Nanobody changes against a VOC family protein from Verrucomicrobiae

The nanobody (VHH) covered a mostly helical surface on its target, a VOC family protein from Verrucomicrobiae, possibly a single domain of it. Two helices and their neighboring loops presented alanines and other hydrophobic side chains, bordered by charged ones. All structures and binding outcomes here were predicted by computer, and none was measured.

Target sequence: MSPRPNLTVLRCTDIDVSAAFYRLLGLEFENHRHGTGPDHYAASDRTWTFELYPASAKFPVSQSTRIGFAVDSCDEIAERLQAAGFSLDADPADSPWGRRAVAIDPDGHRVELSSVIST

Starting nanobody: QVQLVESGGGLVQAGGSLRLSCAASGATSILNGMTWFRQAPGKEREFVAAVNKDGSLTTYLPSVKGRFTISRDNAKNTVYLQMSSLKPEDTAVYYCGGGARGPDGKTVDLFYWGQGTQVTVSS

Numbering runs sequentially along each chain and follows no antibody scheme. At the start, the binder's framework residues Phe37 and Phe47 lay against the target's Leu24, also reaching Arg23 and Arg80, respectively. CDR2 covered target residues Glu79 to Ala83, where the binder's Asn52 made a backbone-to-backbone hydrogen bond with Ala83. CDR3 reached the target's Val17, Ala20 and Phe86. Each round changed the binder and was compared with the reference, the best design up to that point, initially the starting nanobody.

Round 1. Gly33Asn in CDR1 was paired with Leu110Thr in CDR3. Gly33 had grazed the target's Ala83, Ala84 and Gly85, and Leu110 its Val17. The modelled interface deteriorated sharply. The binder adopted a different pose, in which Asn33 hydrogen-bonded to the target's Asp14 and Asp16, while Thr110 had no lasting contact. Asparagine may not have fitted the original site, though the two changes were not separated.

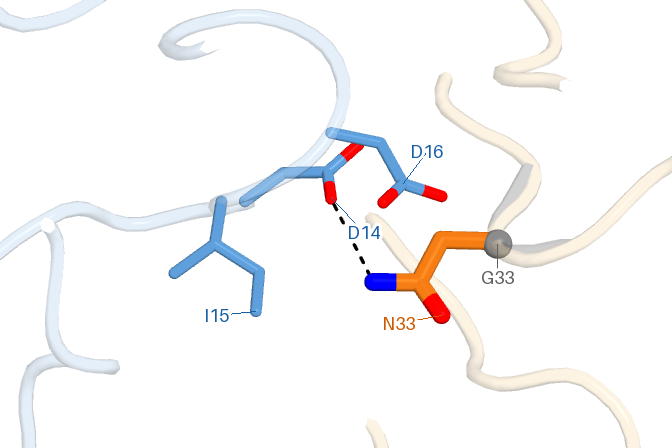
Gly33Asn near target Asp14, Ile15 and Asp16, with the old binder laid onto the new pose (old side chain gray, new orange, target residues blue). These views use one predicted model apiece and draw its polar contacts as dashes; the text counts only contacts that most of the models share.

Round 2. Gly99Lys and Phe111Trp both altered CDR3. Gly99 had no steady partner, whereas Phe111 rested on the target's Val17 and Ala20. By the model, this variant was much less likely to bind. It could not be placed reliably, perhaps because one or both larger side chains crowded a shallow, nonpolar surface.

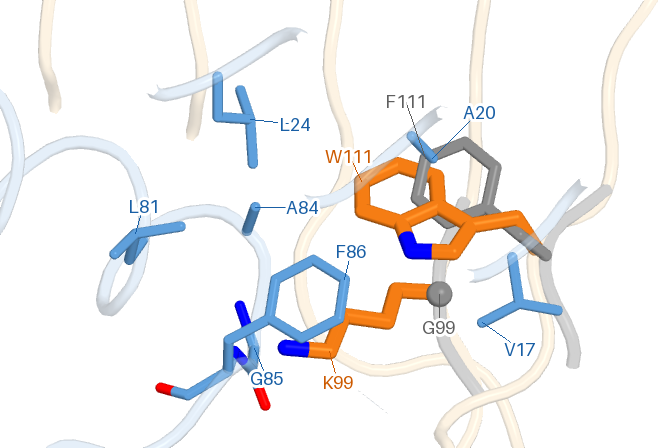
Phe111Trp and Gly99Lys overlaid on the reference pose, near target Val17, Ala20, Leu24, Ala84 and Phe86.

Round 3. Asn32His in CDR1 came with Ala50Glu in CDR2. Asn32 had brushed the target's Gly85, and Ala50 sat against its Ala83. A large deterioration of the modelled interface followed, with no trustworthy pose. Glutamate would have put bulk and charge against a methyl group, a plausible cost, although histidine could also have contributed.

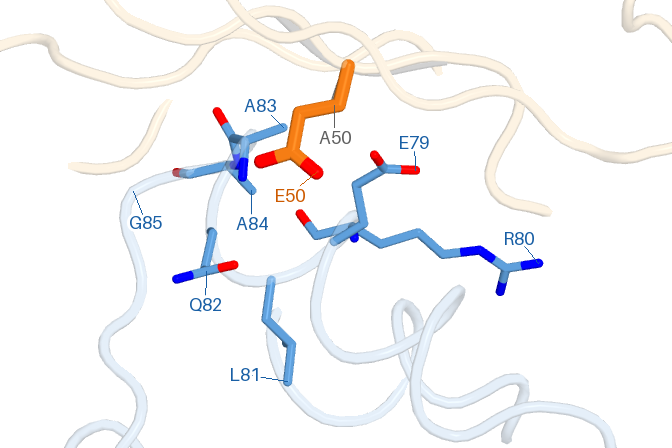
Ala50Glu overlaid on the reference pose, beside target residues Glu79 to Gly85.

Round 4. Gly33Asp alone replaced the glycine that skimmed the target's Ala83 to Gly85. Binding became far less likely, by the model, and the pose was uncertain. The end of this target helix exposes backbone carbonyls, which probably made poor neighbors for a carboxylate in a tight space.

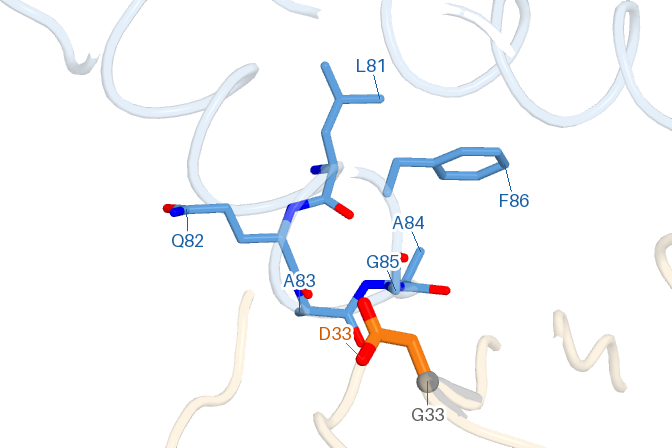
Gly33Asp overlaid on the reference pose, beside target residues Leu81 to Phe86.

Round 5. Thr58Pro changed a CDR2 residue that had no consistent contact with the target. The modelled interface deteriorated severely, and no convincing pose emerged. Contacts did not explain this. Proline restricts the backbone and lacks an amide hydrogen, so it may have distorted the strand carrying the binder's interface residues Leu57 and Thr59.

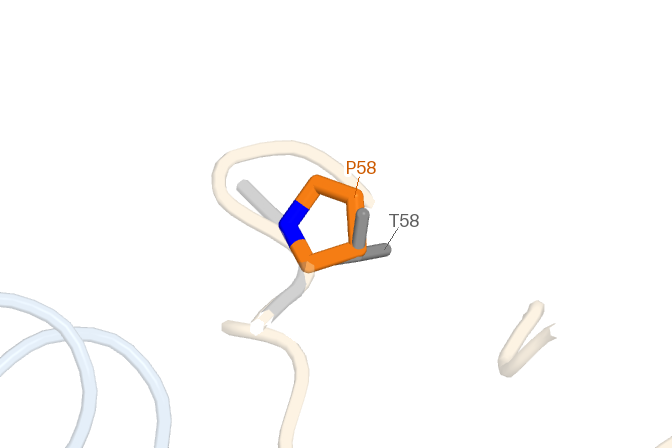
Thr58Pro, with no target residue close enough to be drawn.

Round 6. Val51Phe enlarged a CDR2 residue that only grazed the target's Ala83. The result was much less likely to bind, by the model, and lacked a dependable pose. This position usually points into the nanobody's core, so the ring may have displaced the flanking Ala50 and Asn52.

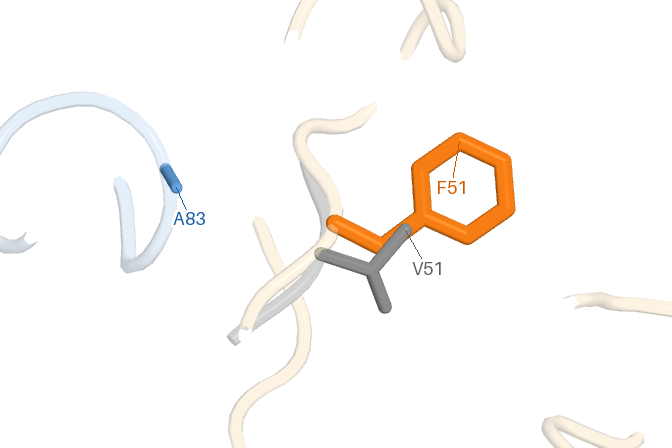
Val51Phe beside target Ala83.

Round 7. Gly33Ser and Gly99Ser added hydroxyls at two glycines, the first lightly touching the target's Ala83 to Gly85 and the second without a steady contact. The modelled interface deteriorated. Ser33 hydrogen-bonded to the target backbone at Ala83 and Gly85 and leaned on Ala84, and Ser99 bonded to the backbone of Ala84. The binder's Thr59 gained packing with Ala83, while Asn52 lost it. The new bonds may not have repaid the cost of burying hydroxyls and disturbing the fit.

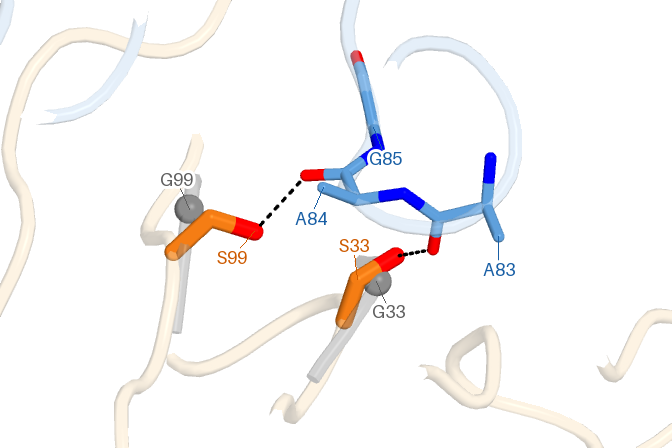
Gly33Ser and Gly99Ser beside target Ala83, Ala84 and Gly85.

Round 8. Gly99Asp placed an acid at the CDR3 glycine, which had no regular target partner. By the model, the chance of binding fell steeply, and the binder found no reliable placement. A charge near the target's Ala84 and its backbone carbonyl was probably hard to accommodate.

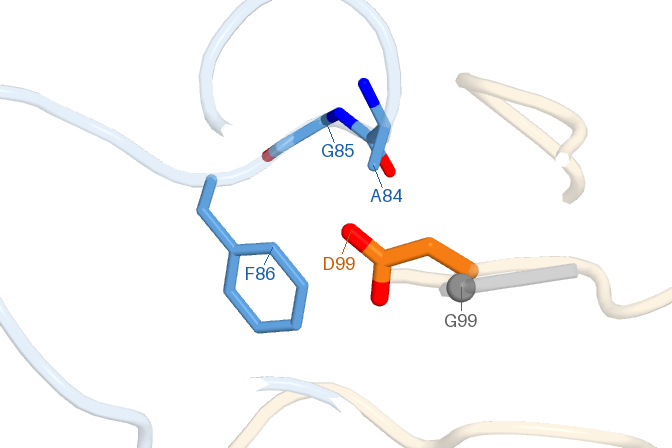
Gly99Asp overlaid on the reference pose, near target Ala84, Gly85 and Phe86.

Round 9. Thr59Tyr replaced the CDR2 threonine lying against the target's Glu79 and Arg80. This design was less likely to bind, by the model. Tyr59 kept both partners and reached the target's Glu76. Elsewhere, the binder's Ala50 gained contact with Ala84, and its Thr107 hydrogen-bonded to the target backbone at Pro106. These added contacts did not account for the decline, though a large ring may have suited this charged patch poorly.

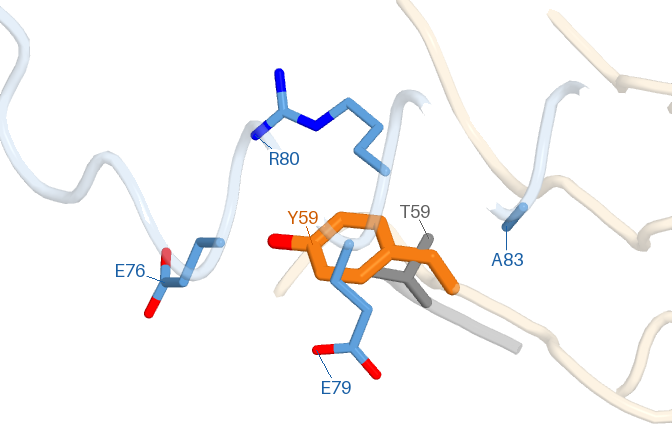
Thr59Tyr with target Glu76, Glu79, Arg80 and Ala83.

Round 10. Ala50Val and Phe111His changed the residues resting on the target's Ala83 and on its Val17 and Ala20, respectively. The modelled interface deteriorated greatly, leaving no credible pose. Valine may have been too bulky, or histidine too polar for its hydrophobic partners, and the pairing left both possibilities open.

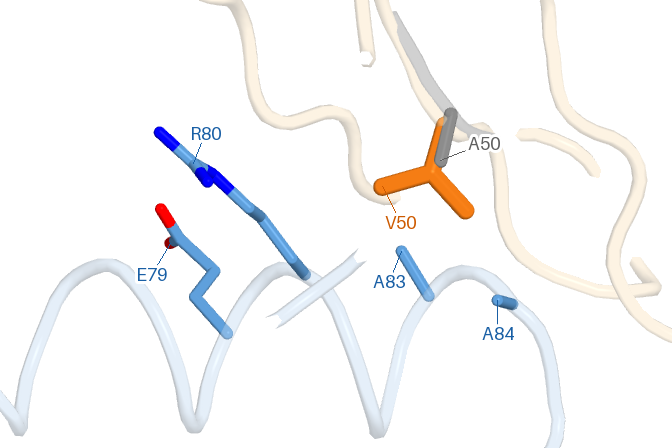
Ala50Val overlaid on the reference pose, near target Glu79, Arg80, Ala83 and Ala84.

Round 11. Asn32Gln and Gly33Tyr changed adjacent CDR1 residues, which had lightly touched the target's Gly85 and its Ala83 to Gly85, respectively. The pair left the binder far less likely to bind, by the model. In a different pose, Tyr33 lay against the target's Thr13, Asp14, Val17 and Pro106 and hydrogen-bonded to the Pro106 backbone, while Gln32 skimmed Asp14, Asp16 and Val17. As with the other replacements of Gly33, lack of room at the original site was a plausible cause.

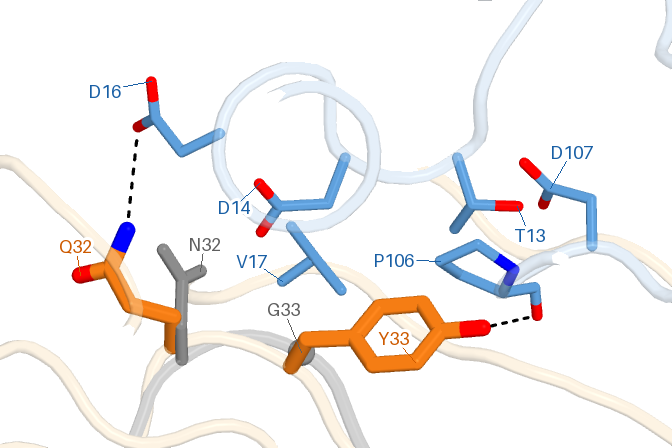
Gly33Tyr and Asn32Gln near target Thr13, Asp14, Asp16, Val17 and Pro106, with the old binder laid onto the new pose.

Round 12. Arg101Lys and Leu110Phe were made together in CDR3. Arg101 had brushed the target's Gly85 and Ser87, and Leu110 its Val17. The modelled interface improved, and this design became the reference. Lys101 hydrogen-bonded to the target's Ser87, as did the backbone of the binder's Gly105, while Phe110 still only grazed Val17. The binder's Ala50 and Lys106 also gained contact with the target's Ala84 and Ile104, respectively. The loop may have settled more closely, but neither change could be credited alone.

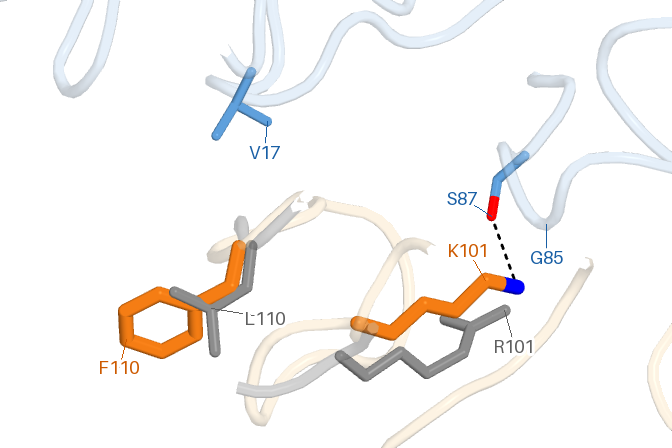
Arg101Lys and Leu110Phe with target Val17, Gly85 and Ser87.

Round 13. Asp109Arg reversed the charge of a CDR3 residue in slight contact with the target's Val17. The variant was more likely to bind, by the model, and took over as the reference. Arg109 hydrogen-bonded to the target backbone at Pro106, although both hydrogen bonds to Ser87 and the contact between binder Ala50 and target Ala84 disappeared. Removing an acid near the target's Asp107 may have relieved repulsion.

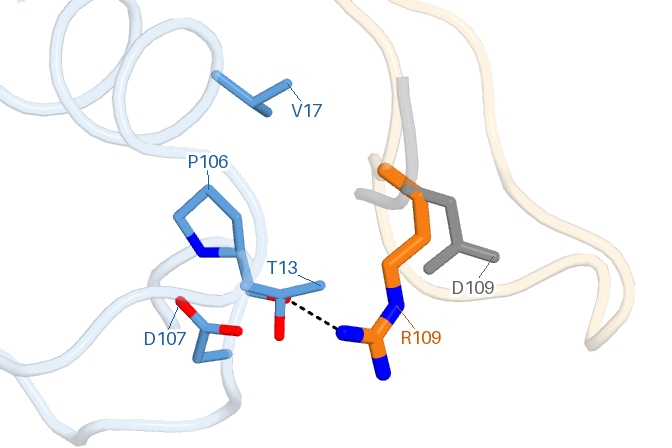
Asp109Arg with target Thr13, Val17, Pro106 and Asp107.

Round 14. Arg109Ile replaced the arginine that bonded to the target's Pro106 backbone. The modelled interface was essentially unchanged, so the reference kept arginine. Ile109 merely brushed the target's Val17 and Pro106. Since an uncharged residue without that bond did about as well, the previous gain probably owed more to losing aspartate than to acquiring arginine.

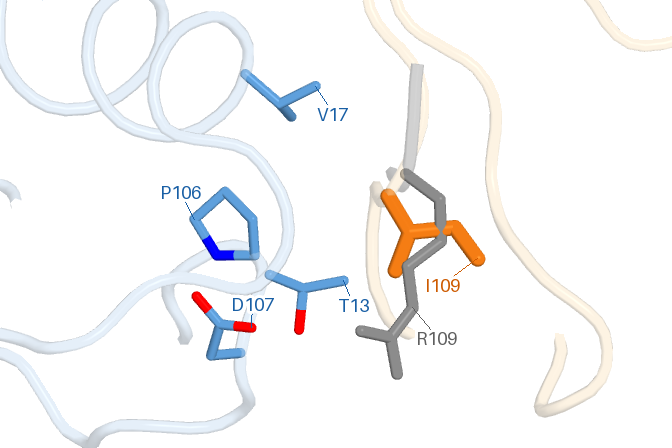
Arg109Ile with target Thr13, Val17, Pro106 and Asp107.

Round 15. Gly99Ala added a methyl group where the binder had no steady target contact. The modelled interface improved, and the change was kept. Ala99 lightly touched the target's Ala84, against which the binder's Ala50 now packed and Thr35 no longer did. A methyl may have filled a small gap or steadied CDR3 without the bulk or polarity of lysine, aspartate and serine, though those were tested on the starting design.

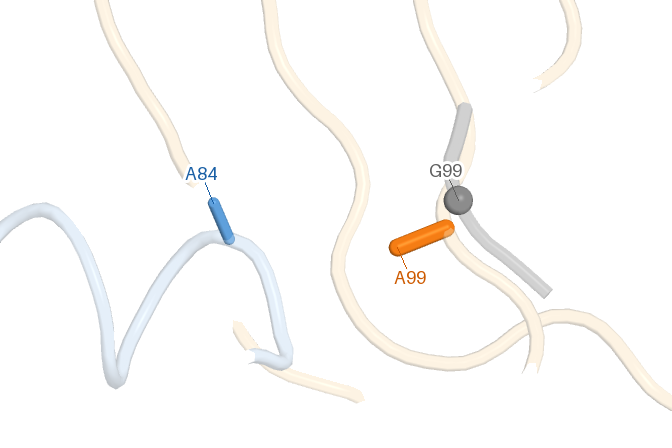
Gly99Ala beside target Ala84.

The best design overall carried Gly99Ala, Arg101Lys, Asp109Arg and Leu110Phe, all in CDR3. By the model, it was far more likely to bind than the starting nanobody, and its interface was predicted with confidence.

Final nanobody: QVQLVESGGGLVQAGGSLRLSCAASGATSILNGMTWFRQAPGKEREFVAAVNKDGSLTTYLPSVKGRFTISRDNAKNTVYLQMSSLKPEDTAVYYCGGAAKGPDGKTVRFFYWGQGTQVTVSS

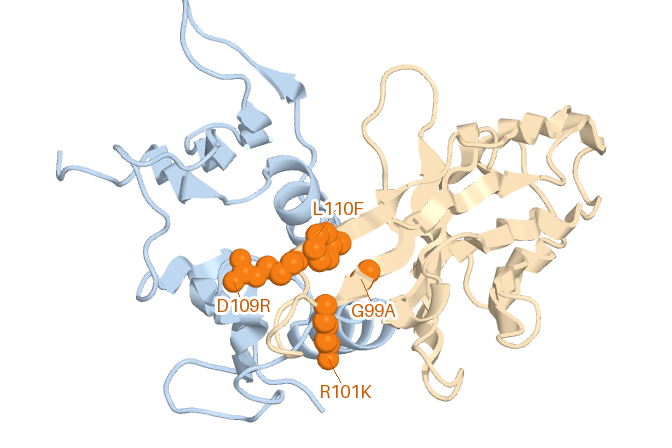
The whole final complex, with the target pale blue, the binder pale orange and side chains that differ from the start as orange spheres.

The predictions favored a binder that kept hydrophobic side chains over the target's helices. Phe37 and Phe47 covered target Leu24, Phe111 covered Val17, Ala20 and Phe86, and Val108 also met Phe86. The binder's Asn52 and Leu57 held the helix around target Ala83, with Asn52 retaining its backbone hydrogen bond. Polar contacts lined the edges: binder Glu44 and Arg109 formed salt bridges with target Arg23 and Asp107, respectively, Thr59 hydrogen-bonded to Glu79, and the Lys106 backbone to Ser87. Several of these positions were never varied, so their importance was inferred from the structure.

Opposite the target's Ala83 to Gly85, the predictions favored very small residues: glycine at binder position 33 and alanine at 99 and, less certainly, at 50. Position 109 did best without an acid, taking arginine or isoleucine about equally. The model disfavored aspartate at 33 or 99, phenylalanine at 51, proline at 58 and tyrosine at 59, while replacements of Phe111 fared poorly but were tested only in pairs. Extra hydrogen bonds did not by themselves improve predicted binding, and a close, uncharged fit at the helix end appeared to matter more.